# Shaping a minibinder against a phage minor tail protein

The target was a minor tail protein, or possibly one domain of it, from the tailed phages (Caudoviricetes). The site was a largely helical surface mixing charged and hydrophobic side chains.

Target sequence: MSDDVRAAARRDLESDRAFLDGTSPFDAPGAGYRLNTWVRTRIPALLAELEPAPCDMKQGAPYDFAWCETHDTTFALGEKCKFDGREPWEVFADEASEQRQLKVRAELSLDRTRGELDAALATIQRMRDALPAVLDEAWDDGNASGLDGWVGPGRGGGEIDDEAVRARRRSTERLLAHALNGSGS

Starting binder, 94 residues in three helices: MSAEELFEMLKEILEEFKEDIKRLLRYSPDPEEFLEELKKYSEKVFEVFEIVEKSDLSEEEKEELYSLAWKILLKMLEVVVDEVDEVKEEREKR

In silico complex, binder last:
């Protein structure tokens, strides 16, 4: 049922909100994993739930064109709107060979864009994998000194090692900035 | 750059996102276009992270801004779900 997809997304939002409220914003492995799930799974499923808006075709004299007010597009007189109540790529399937090639290129561009986003998220994950050993050692050094004090709300236990937290934050930002700027050279 | 200015930058990013997503979802959701817009807005939020790192703000102010930036990323996802619900609801009333 379509309600299952939206309900699952709502449950994920509630879980993600509780996660952020209950943990340090610098628990980057958890945050990155959750964002990756949204990009790879939840958003595509939500977009698949949408139906194209119905066309509202206009065809006017003295004009030699038609337009669809719903989709804000124009086309040659006598043609139908691309979104004649069908999914966009179904519309493209009826077009000439050149337009089929444009659809293939658009699909390849989509694959590249998803791949680039996935690579950026994987870079965040690698940063989380590479940095936790260093940050865990700083955190463990605090624990080894008898400071079981980095805690959630309402729990004491001594001073937290703020430099380890700041270092993890800065390292996360550097890796994310590098990934977002890419290696387009 | 003051903490208040950075806070307003983050709010502006979210408000711009809300407007862009409403248009995209209502006309014809194209996954490529949607993912590109999401990437563009996430990059804007992460640019604020860079400004905060280089700033002379207190550590408390930096922590508040980092937390807000993550919450804004999550709020962007909530906006997407809300708009999908709104579009589906409008179409079911026809």
């Amino acid at each position: 049922m379509s309600d299952d997809v939206r309900a699952a997304a709502r449950r994920d939002l509630e879980s993600d909100r509780a996660f952020l409220d209950g943990t340090s914003p610098f628990d980057a492995p958890g945050a990155g994993y959750r964002l990756n799930t949204w990009v790879r799974t939840r958003i595509p499923a939500l977009l698949a739930e949408l139906e194209p808006a119905p066309c509202d075709m206009k065809q006017g004299a003295p004009y030699d064109f038609a337009w669809c007010e719903t989709h804000d597009t124009t086309f040659a007189l006598g043609e139908k709107c691309k979104f004649d109540g069908r999914e966009p790529w179904e519309v493209f399937a009826d077009e000439a060979s050149e337009q089929r090639q444009l659809k293939v290129r658009a699909e390849l561009s989509l694959d590249r864009t998803r791949g680039e986003l996935d690579a950026a998220l994987a870079t965040i994950q690698r940063m989380r994998d590479a940095l936790p050993a260093v940050l865990d050692e700083a955190w463990d050094d605090g624990n080894a000194s008898g400071l079981d004090g980095w805690v959630g709300p309402g729990r004491g236990g001594g001073e937290i090692d703020d430099e380890a937290v700041r270092a993890r934050r800065r390292s996360t930002e550097r890796l994310l900035a590098h990934a977002l700027n890419g290696s387009g050279s | 750059m003051s903490a208040e200015e950075l806070f307003e930058m983050l709010k502006e990013i979210l408000e711009e996102f809300k407007e862009d997503i409403k248009r995209l979802l209502r006309y014809s959701p194209d996954p490529e276009e949607f993912l590109e817009e999401l990437k563009k807005y996430s990059e804007k939020v992460f640019e604020v992270f860079e400004i905060v790192e280089k700033s002379d703000l207190s550590e408390e102010e930096k922590e508040e801004l980092y937390s807000l930036a993550w919450k804004i990323l999550l709020k962007m996802l909530e906006v997407v779900v809300d708009e999908v619900d709104e579009v589906k609801e409008e179409r079911e009333k026809r």

All structures and binding effects here were predicted by computer and are not experimental findings. Each design was made from, and compared with, the best so far, called the working design. Numbered positions always refer to the binder.

## 1. Positions 35, 36, 82 and 85

The replacements were L to D at position 35, E to Q at 36, D to E at 82 and D to N at 85. In helix 3, D82 had formed a salt bridge with target R10, and D85 with target R6 and R10. Binder L35 had grazed target V39, while E36 had no stable contact.

One would expect this variant to bind more weakly, and it was dropped. It could not be placed reliably on the target. Removing a charge opposite the arginines may have hurt, as may adding one beside a valine.

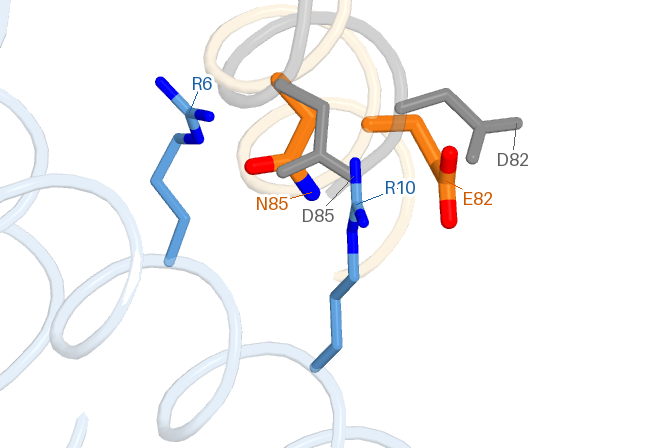
D to N at 85 and D to E at 82 near target R6 and R10, with old side chains gray, new ones orange and target residues blue. Dashes in these pictures mark polar contacts in a single prediction; only those that persist from model to model count as bonds in the text.

## 2. Position 53

E to D at position 53 shortened a helix 2 side chain with no stable target contact.

Taken on its own, this appeared binding-neutral in the prediction and was not kept. The pose moved, but D53 also found no partner, which probably explains the indifference.

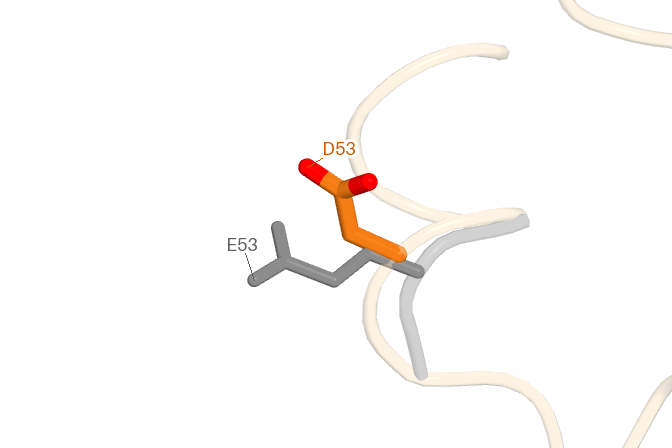
E to D at 53, with the old binder laid onto the new pose and no target residue close enough to draw.

## 3. Position 88

The replacement was K to F at position 88. The lysine had rested against target R6 and L50 and hydrogen-bonded to the backbone of target E49.

This was a predicted loss for binding and was discarded. No dependable pose emerged. A rigid ring may suit this partly polar edge less well than a flexible lysine.

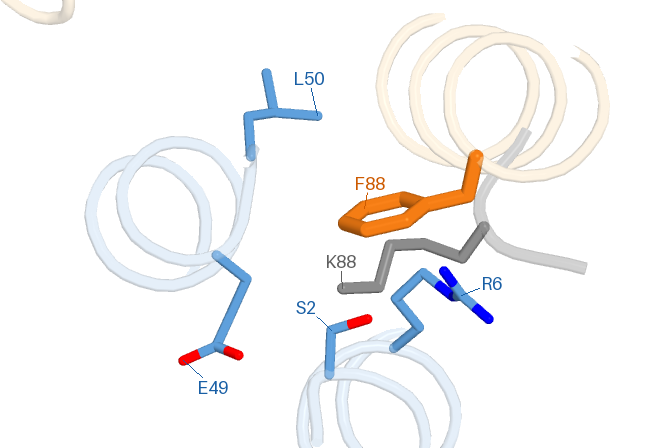
K to F at 88 near target S2, R6, E49 and L50.

## 4. Positions 28, 36, 53 and 78

This design combined S to L at position 28, E to I at 36, E to G at 53 and E to D at 78. E78 had touched target L13 and paired with target R17, and S28 had brushed target F83. The others had no stable contacts.

The model put it on par with the working design, which stayed. The shorter D78 kept L13 but lost the salt bridge. In the shifted pose, binder K62 and E63 reached target F26, perhaps compensating.

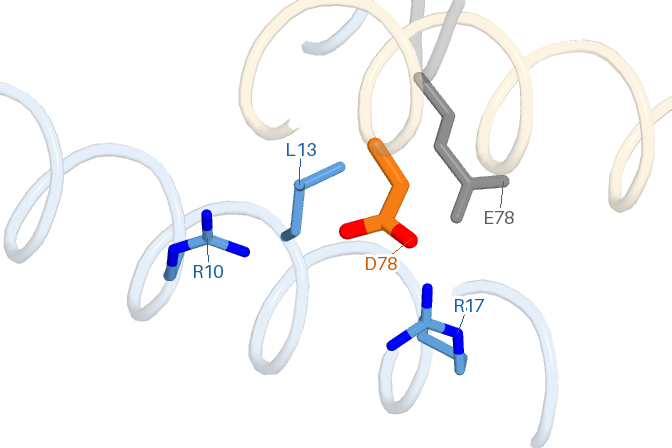
E to D at 78 near target R10, L13 and R17.

## 5. Position 63

E to Y at position 63 altered a helix 3 residue with no stable target contact.

The prediction was a much better binder, and it became the working design. Y63 lay against P25 and F26 in a target loop. Proline and phenylalanine rings offer good surfaces for an aromatic side chain, the likely source of the gain. The pose shifted and binder K88 lost its hydrogen bond, so that bond was apparently dispensable.

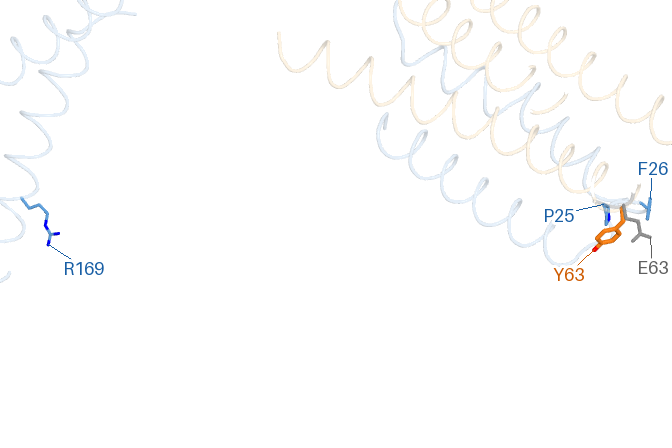
E to Y at 63 near target P25, F26 and R169.

## 6. Position 1

M to P at position 1 changed the binder's first residue, which had no lasting contact with the target.

One would expect this variant to bind more weakly, and it was set aside. The pose moved, but the proline made no stable contact either. The contacts did not explain the result.

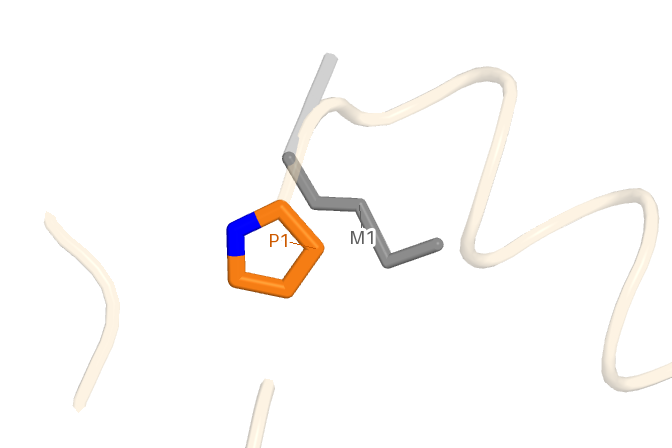
M to P at 1, with no target residue close enough to draw.

## 7. Positions 34, 36, 59 and 77

The replacements were F to L at position 34, E to K at 36, E to D at 59 and L to N at 77. F34 had covered target I43 and L47, L77 had touched target W38, and E59 had grazed target F26. E36 had no stable partner.

Together these appeared to disfavor binding in the model and were dropped. N77 kept W38 and added a hydrogen bond to the backbone of target L35. L34 kept the same neighbors, but the smaller side chain may have covered them less well.

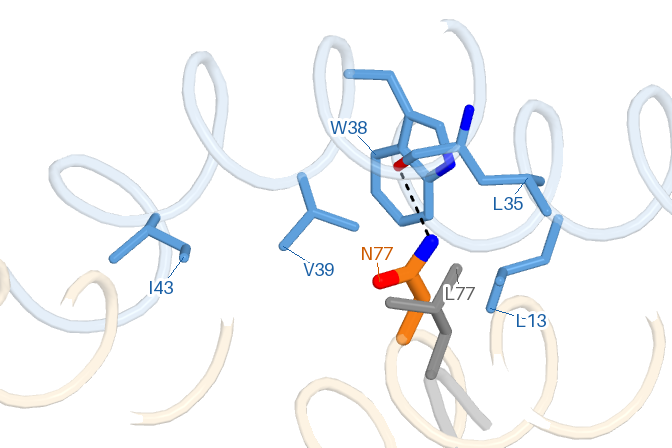
L to N at 77 near target L13, L35, W38, V39 and I43.

## 8. Positions 26, 29, 74 and 77

This design carried R to H at position 26, P to K at 29, L to K at 74 and L to E at 77. L74 had lain against target D16, R17 and L20, and L77 against target W38. The other two had no stable contacts.

The combination was a large predicted loss and was discarded. It yielded no reliable pose. Charges at 74 and 77 would probably be costly to bury among the target's hydrophobic side chains.

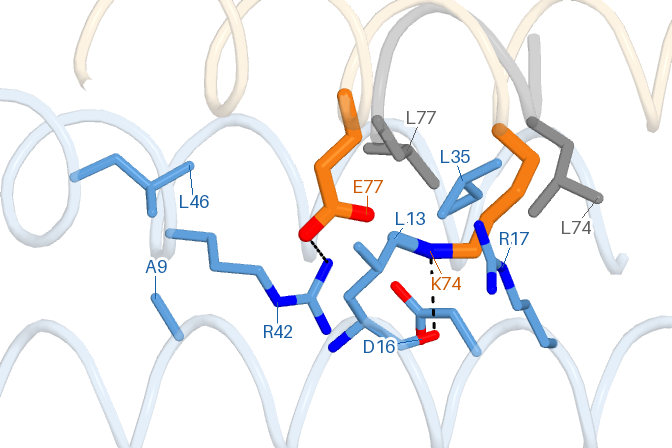
L to K at 74 and L to E at 77 near target L13, D16, R17 and L35.

## 9. Positions 35 and 71

The replacements were L to I at position 35 and K to H at 71. In the working design, binder L35 touched target I43, while K71 no longer held its initial salt bridge to target D21.

This was likely a better binder, by prediction, and both replacements were carried forward. I35 reached target V39 as well as I43, and binder H71 hydrogen-bonded to D21. As the pose shifted, binder V80 also met I43. Either the broader hydrophobic contact or the restored polar link could have helped.

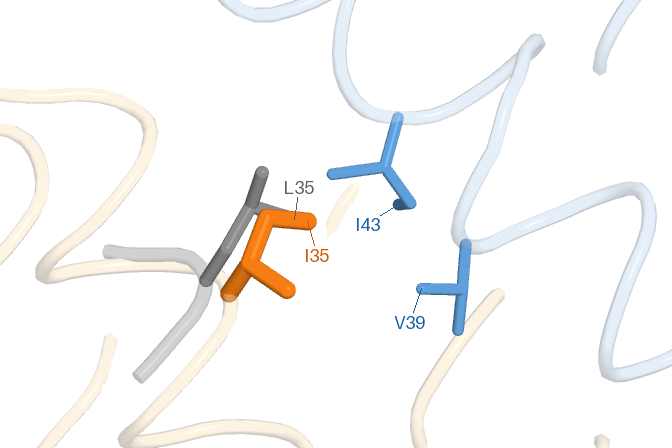
L to I at 35 near target V39 and I43.

## 10. Positions 34, 66, 77 and 87

This design joined F to L at position 34, Y to L at 66, L to N at 77 and V to I at 87. On the target, F34 had touched I43 and L47, Y66 the P25–F26 loop, L77 W38 and V87 L50.

The model indicated a poorer binder, which was not kept. All four positions retained their partners, and N77 again bonded to the backbone of target L35. However, the pose shifted, separating binder L25 from target L50 and binder S67 from target P25. Design 7 had also contained L34, which cast suspicion on that replacement without isolating it.

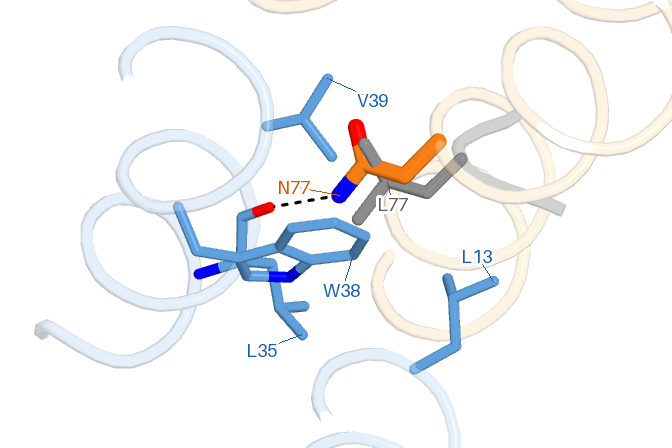
L to N at 77 near target L13, L35, W38 and V39, with the old binder laid onto the new pose.

## 11. Positions 27, 66, 77 and 79

The replacements were Y to S at position 27, Y to L at 66, L to N at 77 and V to A at 79. Y66 had touched target P25 and F26, and L77 target W38. Neither Y27 nor V79 had a stable contact in the working design.

One would expect this variant to bind more tightly, and it became the working design. L66 kept its partners, and N77 kept W38 while bonding to the backbone of target L35. In the shifted pose, binder P29, P31 and L38 met target L47, P44 and V39 respectively, though some helix 3 contacts lapsed.

Design 10 had shared L66 and N77, so the difference lay in keeping F34 and V87, introducing S27 and A79, or both.

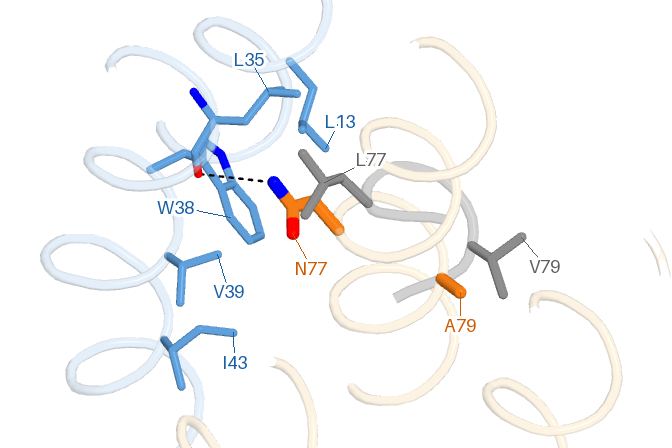
L to N at 77 and V to A at 79 near target L13, L35, W38, V39 and I43.

## 12. Positions 34, 59, 63 and 74

This design combined F to N at position 34, E to L at 59, Y to T at 63 and L to P at 74. F34 had covered target I43 and L47, Y63 had met target P25 and F26, and E59 had grazed F26. L74 had sat among target L13, R17, L20 and L35.

Together these appeared to disfavor binding strongly in the prediction and were rejected. N34 and L59 had no stable contacts, T63 kept only F26, and P74 only L20. Lost hydrophobic contact was a likely cause, and proline may also have distorted helix 3.

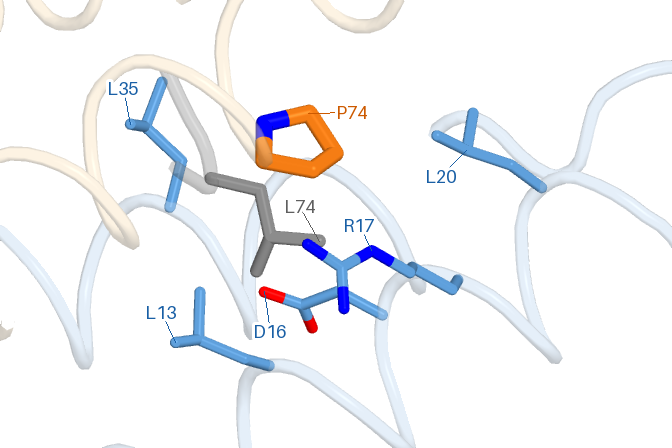
L to P at 74 near target L13, D16, R17, L20 and L35.

## 13. Positions 23, 31, 34 and 80

The replacements were R to G at position 23, P to E at 31, F to Y at 34 and V to A at 80. P31 had touched target P44 and L47, F34 target I43 and L47, and V80 target I43. R23 had no stable partner.

This was a large computed loss for binding and was discarded. The pose moved, E31 and Y34 kept only L47, and A80 still met I43. A carboxylate and a hydroxyl probably suited this nonpolar patch poorly, although glycine could also have weakened helix 1.

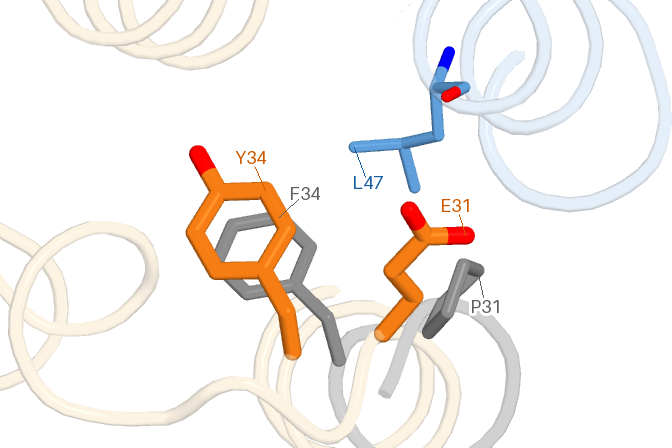
P to E at 31 and F to Y at 34 near target L47, with the old binder laid onto the new pose.

## 14. Positions 38, 63, 70 and 87

This design carried L to Y at position 38, Y to A at 63, W to L at 70 and V to M at 87. On the target, binder L38 had touched V39, Y63 the P25–F26 loop and V87 L50. W70 had spanned target L20, P25, A28, A31, G32 and L35, hydrogen-bonding to the P25 backbone.

The prediction placed it level with the working design, which stayed. A63 and L70 covered less of the target, while M87 kept L50. Y38 added a hydrogen bond to target N36, and binder F46 and F49 made new contacts. These gains may have offset the loss of the large rings at 63 and 70.

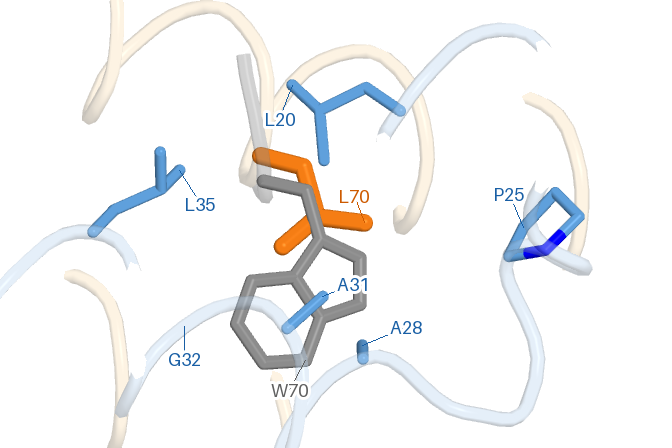
W to L at 70 near target L20, P25, A28, A31, G32 and L35, with the old binder laid onto the new pose.

## 15. Positions 63, 67, 80 and 81

The replacements were Y to M at position 63, S to W at 67, V to M at 80 and V to E at 81. On the target, Y63 had touched P25 and F26, S67 P25, V80 I43, and V81 R10 and W38.

The model pointed to a far worse binder, which was dropped. No trustworthy pose was found. Crowding at 67 or 80 and a buried charge at 81 were plausible causes that could not be separated.

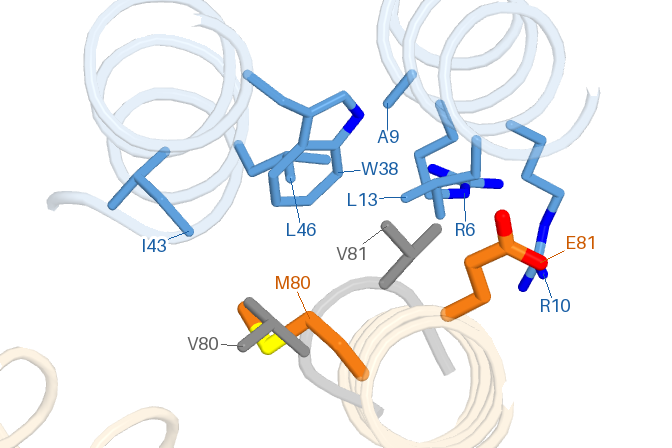
V to E at 81 and V to M at 80 near target R10, L13, W38 and I43, with the variant laid onto the earlier design's pose.

## What the predictions favored

Design 11 was the best overall, with a confidently modelled interface and far better predicted binding than the start. It carried S27, I35, Y63, L66, H71, N77 and A79.

Final sequence: MSAEELFEMLKEILEEFKEDIKRLLRSSPDPEEFIEELKKYSEKVFEVFEIVEKSDLSEEEKYELLSLAWHILLKMNEAVVDEVDEVKEEREKR

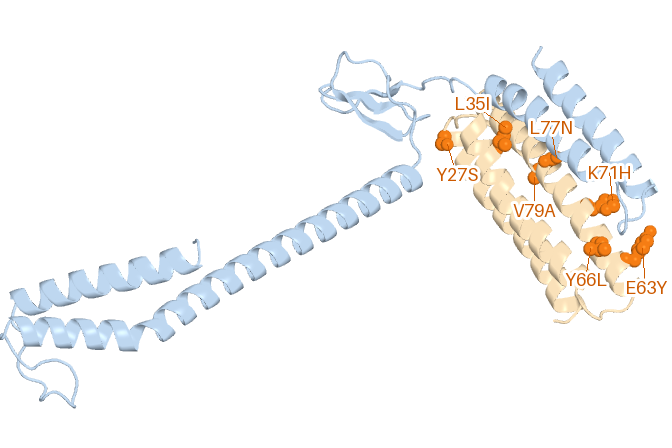
The final complex, with the target pale blue, the binder pale orange and side chains that differ from the start as orange spheres.

The predictions favored hydrophobic cover of the target's P25–F26 loop and neighboring helices by binder Y63, L66, W70 and L74. Tyrosine at 63 was the only gain traced to a single replacement, although the rings at 63 and 70 could be given up alongside other changes. Target V39, I43, P44 and L47 suited the nonpolar binder residues P31, F34, I35 and V80. Every design that replaced F34 fared worse, always with other replacements present.

Polar contacts completed the modelled interface. Acidic side chains at 78, 82 and 85 faced target R17, R10 and R6, binder H71 met target D21, and a neutral amide at 77 could bond to the target backbone.

The predictions argued against phenylalanine at 88 and proline at 1. Less directly, they discouraged charges at 31, 35, 74, 77 and 81, proline within helix 3, and added bulk at 67.